Q: What surface of the target does the binder cover?

A: The target is a ferritin from Alphaproteobacteria, possibly just one domain. The minibinder covers a patch where the end of an early helix and its following loop meet a loop and helix near the C-terminus. Every structure and outcome here is a model's prediction, with no laboratory measurement behind it.

Q: The target sequence is: MRISENLQKALNAQIKAELDSAYLYLGMANWLQGKNFSGMAHWFRVQAKEEQEHAMKIHDYLIERGVTPVLLSVEAPKTNWNSVADVFKKAYEHECDVTKMIYDLVDMATADKDYASISMLQWFVNEQVEEEAQSCELAETSAAIGESLSGLMVFDQRLGARKED

The starting binder is: RISKEELIDYILDEYDDELYDQYEALMKASGKSSLSRSEVREAIKEELENFTMEDLFMLLIFLRERRRRRRRRRRR

This is the structural model for those sequences.
Amino acid sequence: MRISENLQKALNAQIKAELDSAYLYLGMANWLQGKNFSGMAHWFRVQAKEEQEHAMKIHDYLIERGVTPVLLSVEAPKTNWNSVADVFKKAYEHECDVTKMIYDLVDMATADKDYASISMLQWFVNEQVEEEAQSCELAETSAAIGESLSGLMVFDQRLGARKED
Amino acid sequence: RISKEELIDYILDEYDDELYDQYEALMKASGKSSLSRSEVREAIKEELENFTMEDLFMLLIFLRERRRRRRRRRRR
């Protein structure tokens, strides 16, 4: 069974979206590092690495299905944010946008009756539940901390403990 | 073995420079008016009185890490 042309284009766009996410999170890490919040920067560097792995998961899936992936342009992230809380709010909003894109892929694969793609996409559906929950919690926590210097320093130390897989 | 008040006083006295430097880094990002060093100390002291002992130890780890990085940069 071949992947439809429309689903192939959407999967190629999703590879780009996952790499855009990696670049966005690396940009956020760089801004946080510049504010001497190296623990938060570390958290986002780990997240950026995970987004690259998400892109490769789709890329390698296309190859397994006999499709040559088409690589699209990756967007440069902005270089400034309004606050620490703003960074985490934007990260959460971004994950919600990615979730919508994943659900659109599921709809498309379902309409095509492409069961292999439906199965592969379930991993991303489950992943987005975790990504939204995690990013939402961090957005709420950073919003509650606000501009509290001591709160931000403790938050930074907690996020710096994130392990790479 | 150490009281909360003793730990707060230790942090404020031992890491005054690191606390003030972190305040300055944050305030430049927000564009707000700078507080004096003594005003920063008092604001932080008030915050720390509401912290758990666990949070105070995490803050101490943060401040020790900042001091180590400052020493590395000076060796360059």
């Amino acid at each position: 069974m071949r992947i439809s042309e429309n689903l192939q284009k959407a999967l190629n766009a999703q590879i780009k979206a996952e790499l855009d996410s990696a670049y966005l999170y690396l940009g956020m890490a760089n801004w946080l590092q510049g504010k001497n919040f190296s623990g938060m920067a570390h958290w986002f560097r780990v997240q950026a690495k995970e987004e690259q792995e998400h892109a490769m998961k789709i890329h390698d899936y296309l190859i397994e299905r006999g499709v040559t992936p088409v690589l699209l342009s990756v967007e440069a992230p902005k270089t400034n944010w309004n606050s620490v809380a703003d960074v985490f709010k934007k990260a959460y909003e971004h994950e919600c946008d990615v979730t919508k894109m994943i659900y659109d892929l599921v709809d498309m694969a379902t309409a095509d009756k492409d069961y292999a793609s439906i199965s592969m996409l379930q991993w991303f559906v489950n992943e987005q539940v975790e990504e939204e929950a995690q990013s939402c919690e961090l957005a709420e926590t950073s919003a509650a901390i606000g501009e509290s210097l001591s709160g931000l320093m403790v938050f930074d130390q907690r996020l710096g403990a994130r392990k790479e897989d | 073995r150490i009281s909360k008040e003793e730990l707060i006083d230790y942090i404020l006295d031992e890491y005054d420079d690191e606390l003030y430097d972190q305040y300055e880094a944050l305030m430049k990002a927000s564009g707000k008016s700078s507080l004096s060093r003594s005003e920063v100390r008092e604001a932080i002291k008030e915050e720390l009185e509401n912290f758990t002992m666990e949070d105070l130890f995490m803050l101490l780890i943060f401040l020790r890490e900042r001091r180590r990085r400052r020493r590395r940069r000076r060796r360059r």

Each round mutates the incumbent, the best design so far. How does A25G+L63F fare?

A: It comes out far behind in the prediction. Binder Ala25, in helix 1, grazes target Lys35 and Asn36, while Leu63, in helix 3, grazes target Met153. The variant cannot be placed reliably. Glycine may loosen the helix or phenylalanine may crowd the interface, but their effects cannot be separated.

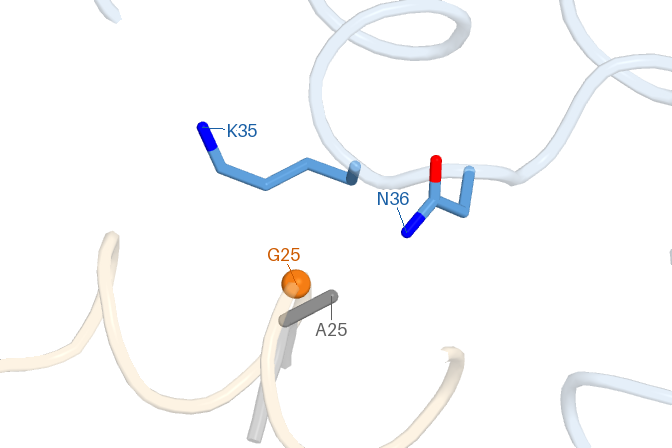
A25G beside target Lys35 and Asn36, with the old side chain gray, the new one orange and target residues blue. These views use one predicted model apiece and draw its polar contacts as dashes; the text follows the consensus of the predictions, so the two can differ.

Q: What about L48Y?

A: The prediction puts it behind. Leu48, in binder helix 2, only brushes target Ser150. With tyrosine the binding position becomes uncertain, perhaps because the ring needs more room.

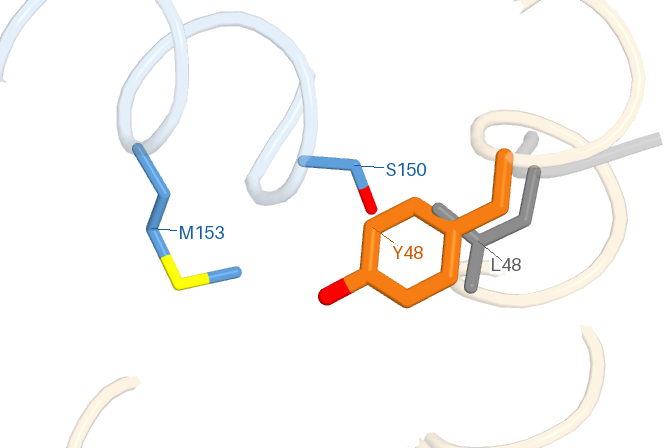
L48Y laid onto the earlier pose, near target Ser150 and Met153.

Q: And A25V+L59F?

A: This pair falls far behind, with no dependable placement. Binder Leu59, in helix 3, rests against target Met153, where phenylalanine might be too bulky. Valine at 25 is also less favorable to a helix than alanine, so either could be responsible.

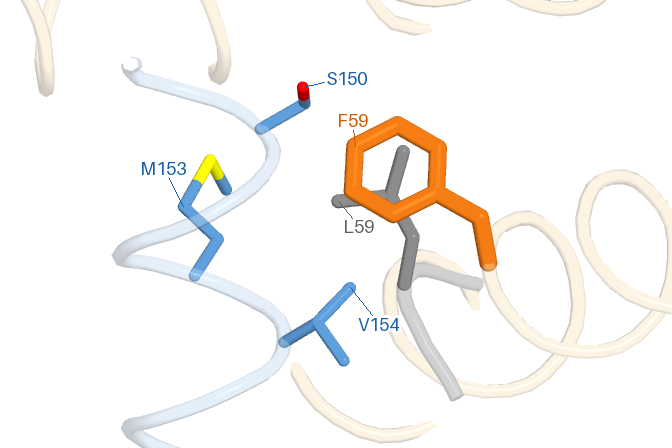
L59F with target Ser150, Met153 and Val154.

Q: What does K32R do?

A: It comes out behind. Lysine and arginine at this binder loop position both form a salt bridge with target Glu147, so the contacts leave the drop unexplained.

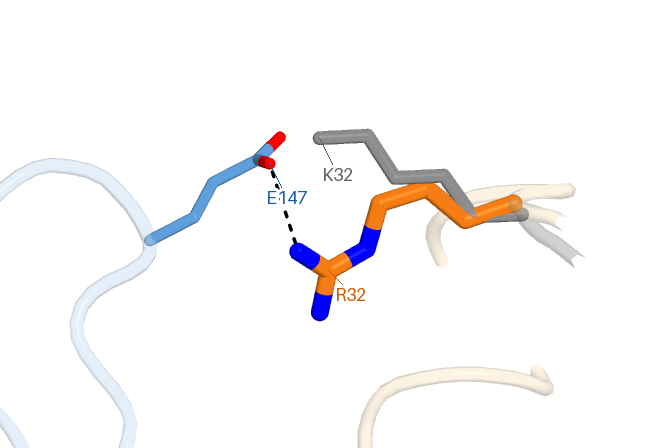
K32R beside target Glu147.

Q: How about E47W+L48F?

A: It trails by a wide margin in the prediction. Glu47, in binder helix 2, hydrogen-bonds to target Ser148 and Ser150, including the latter's backbone. Tryptophan cannot accept those bonds as a carboxylate does, which may explain why no trustworthy complex emerges, although the ring replacing Leu48 could contribute.

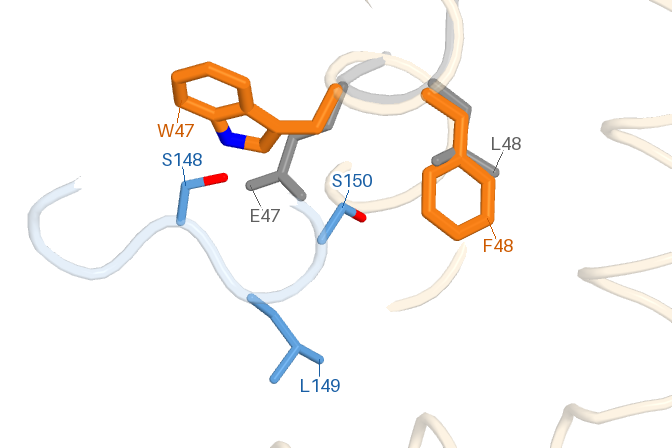
E47W+L48F laid onto the earlier pose, by target Ser148, Leu149 and Ser150.

Q: What happens with A25I?

A: It comes out ahead and becomes the incumbent. Isoleucine lies against target Lys35 and Asn36, which alanine hardly reaches, and probably helps by covering the lysine's hydrocarbon stem. Binder Asp55 also gains contact with target Val154, and Phe62 with target Gln157, while binder Ile44 leaves target Leu149.

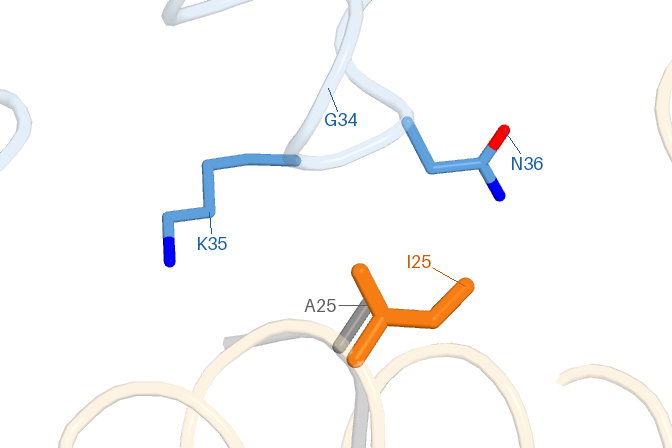
A25I with target Gly34, Lys35 and Asn36.

Q: And F62M?

A: The prediction leaves it far behind the incumbent. Phe62, in binder helix 3, nestles among target Phe37, Met153, Asp156 and Gln157, spanning both parts of the patch. With methionine the placement is unreliable, suggesting that a slim, flexible chain cannot replace the broad ring.

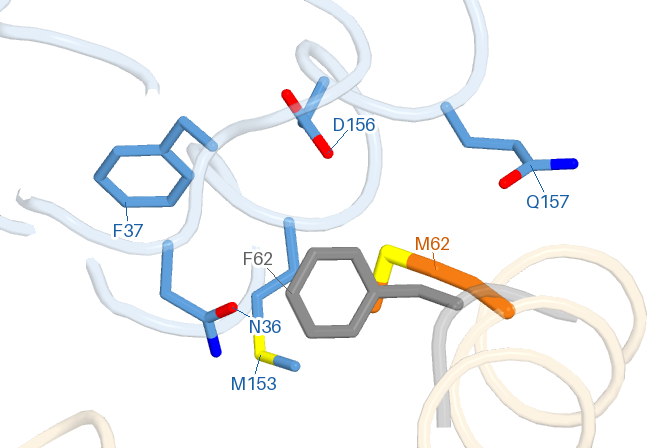
F62M among target Asn36, Phe37, Met153, Asp156 and Gln157.

Q: How does S34P do?

A: It moves ahead and is kept. Neither serine nor proline at this binder loop position makes lasting contact with the target. Proline may stiffen the loop and help indirectly: binder Ala29 now meets target Lys35, and Ile44 returns to target Leu149.

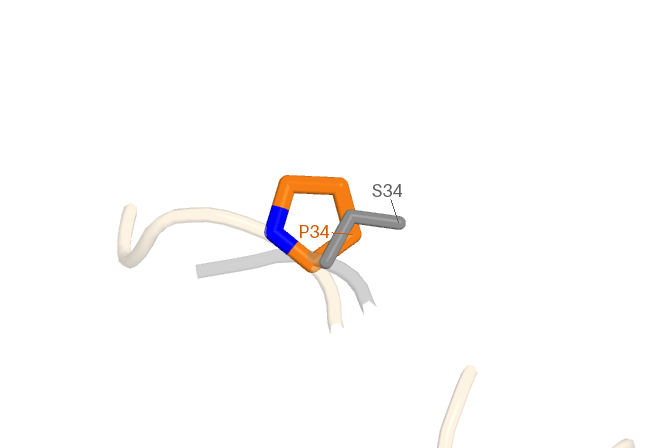
S34P, with no target residue close enough to draw.

Q: What about A29I+I61K?

A: The pair comes out ahead, and both mutations carry forward. In binder helix 1, Ile29 keeps alanine's contact with target Lys35 and reaches target Trp31, a suitable hydrophobic partner. In helix 3, Lys61 lies against target Gln157, as isoleucine does.

Elsewhere, binder Leu26 meets target Leu152, Leu63 settles against target Met153, and Glu65 hydrogen-bonds to target Gln157. Binder Arg66 loses its hydrogen bond to the target's Asn36 backbone and its salt bridge with Asp156. Neither mutation can be credited alone.

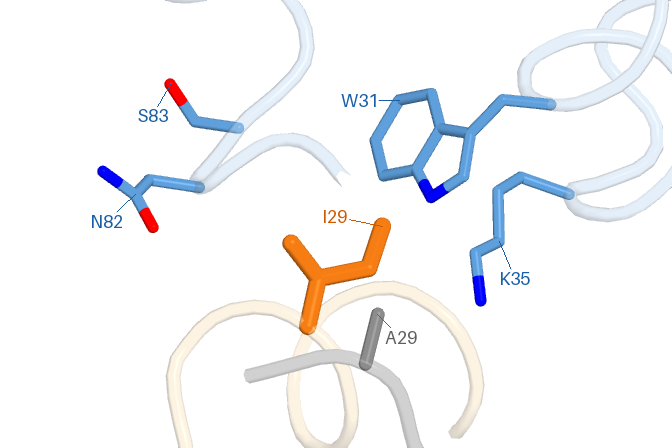
A29I with target Trp31, Lys35, Asn82 and Ser83.

Q: And Q22T+M27G?

A: It lands far behind, without a credible placement. Binder Gln22 hydrogen-bonds to target Asn36 and the Lys35 backbone while touching Leu149 and Met153. Threonine is probably too short for that. Binder Met27 only skims target Glu147, but glycine could weaken helix 1, which holds both positions.

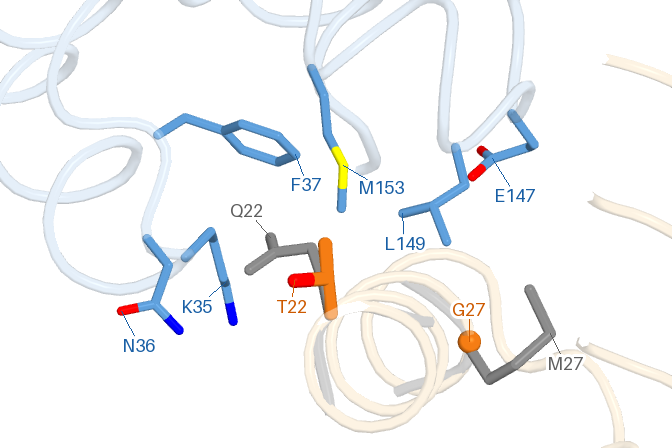
Q22T+M27G near target Lys35, Asn36, Phe37, Glu147, Leu149 and Met153.

Q: What does E47R give?

A: A design far behind in the prediction, whose position on the target is uncertain. Arginine donates hydrogen bonds, whereas binder Glu47 can accept them from target Ser148 and Ser150. Together with the tryptophan variant, this suggests that the site favors an acceptor.

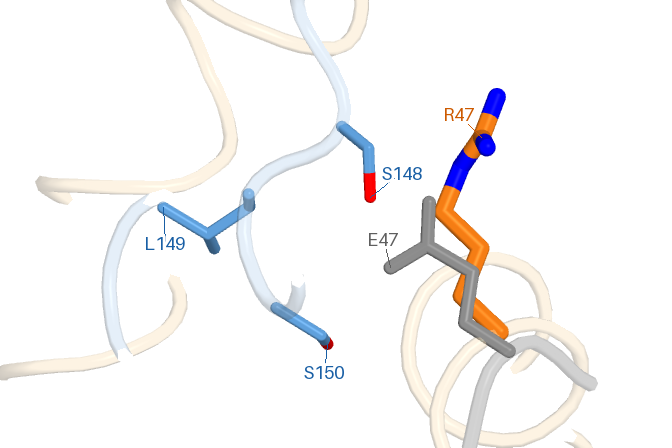
E47R laid onto the earlier pose, by target Ser148, Leu149 and Ser150.

Q: How does M58L+R66Y fare?

A: It comes out ahead, giving a new incumbent. Both positions sit in binder helix 3. Leu58 keeps methionine's contacts with target Val154 and Arg158 and adds Gln157. Tyr66 leans on target Asn36, as arginine does, and binder Arg69 gains a hydrogen bond to that asparagine. A snugger fit is plausible, though each mutation's share is unknown.

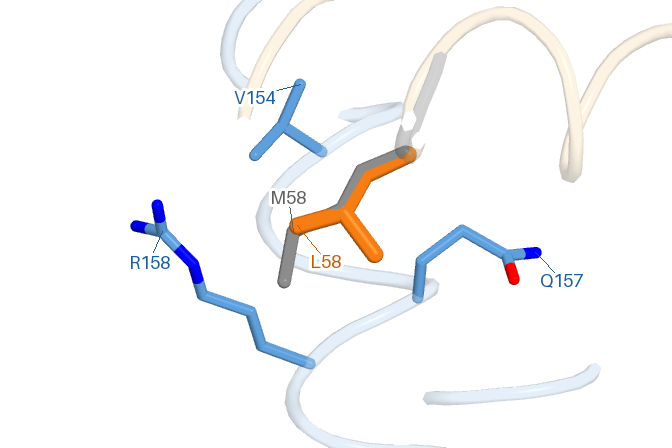
M58L with target Val154, Gln157 and Arg158.

Q: And S30A?

A: It comes out about level, so the incumbent stays. Serine and alanine at this spot in binder helix 1 both just skim target Glu147, and the hydroxyl seems to matter little.

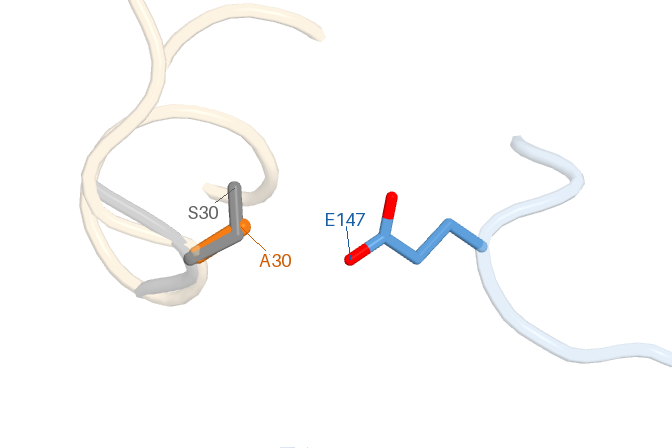
S30A near target Glu147.

Q: What does K32R do on this incumbent?

A: The prediction is roughly even, and the binder keeps lysine. Either residue pairs with target Glu147, so arginine offers no predicted advantage in either background.

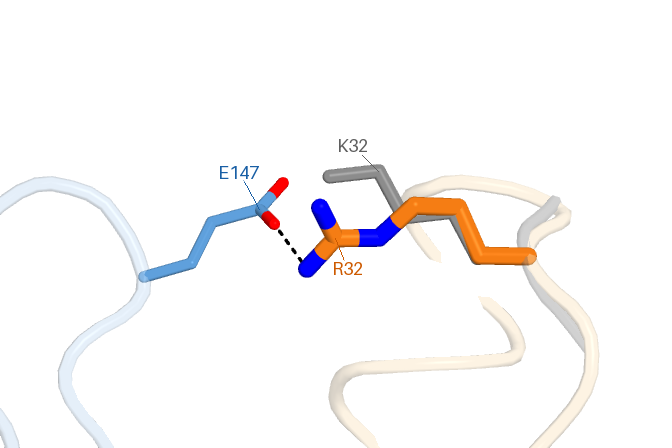
K32R with target Glu147.

Q: What about Q22F?

A: It drops far behind. The ring touches target Asn36, Phe37, Leu149 and Met153 but cannot make glutamine's hydrogen bonds to Asn36 and the Lys35 backbone. Binder Glu47 also loses its bond to the target's Ser150 backbone, Phe62 its contact with target Phe37, and Arg69 its bond to target Asn36. Hydrophobic contact apparently cannot replace a well-placed amide.

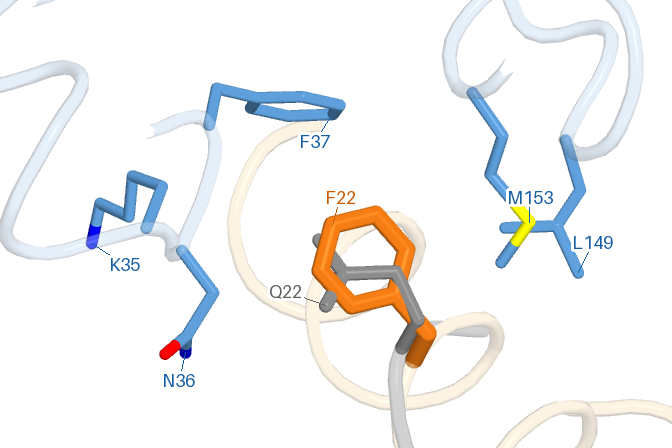
Q22F among target Lys35, Asn36, Phe37, Leu149 and Met153.

Q: And L19E+L59Y?

A: This variant comes out far behind in the prediction. Binder Leu19, in helix 1, and Leu59 both cover target Met153, with Leu59 also touching Ser150. After the mutations the binder shifts: Glu19 only brushes target Met153 and Gln157, and Tyr59 lies against target Val154.

Binder Tyr23 picks up target Leu149 and Met153, and Ile25 picks up Asn36, but binder Gln22 loses its hydrogen bonds to target Lys35 and Asn36 and its contact with Leu149. Charge or extra bulk beside the methionine may be the cause.

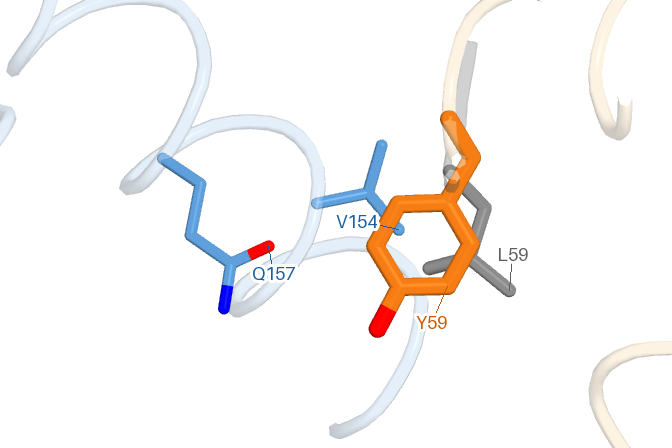
L59Y by target Val154 and Gln157, with the old binder laid onto the new pose.

Q: Which design is best overall?

A: The one carrying A25I+A29I+S34P+M58L+I61K+R66Y. It comes out far ahead of the start in the prediction, with a confidently modelled interface.

Its sequence is: RISKEELIDYILDEYDDELYDQYEILMKISGKSPLSRSEVREAIKEELENFTMEDLFLLLKFLREYRRRRRRRRRR

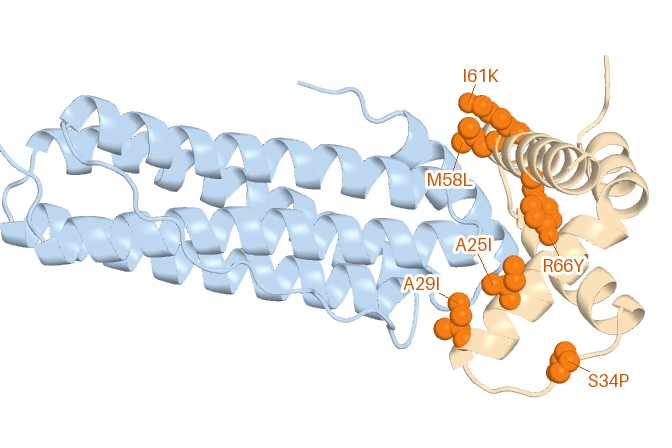
The final complex, with the target pale blue, the binder pale orange and side chains that differ from the start as orange spheres.

Q: What does this target want from a binder?

A: The predictions favor a hydrophobic center around target Met153, supplied by binder Leu19, Leu59, Leu63 and the ring of Phe62. Binder Leu26 and Ile44 cover target Leu149, while Phe51 and Leu58 cover target Val154. Isoleucine at binder position 25 suits target Lys35, and proline suits loop position 34. Binder Ile29, Lys61 and Tyr66 belong to favored pairs, with their individual value unresolved.

Among polar groups, the predictions favor the binder's Gln22 amide at target Lys35 and Asn36, and its Glu47 carboxylate at target Ser148 and Ser150. The best design also keeps salt bridges from binder Lys32 to target Glu147 and from binder Asp55 to target Arg158.

They argue against removing the amide at binder position 22, reversing the charge at 47, replacing the ring at 62 with methionine, or putting tyrosine at 48. Glycine in helix 1, charge at 19 and rings at 59 or 63 also look risky, though those appear only alongside other mutations.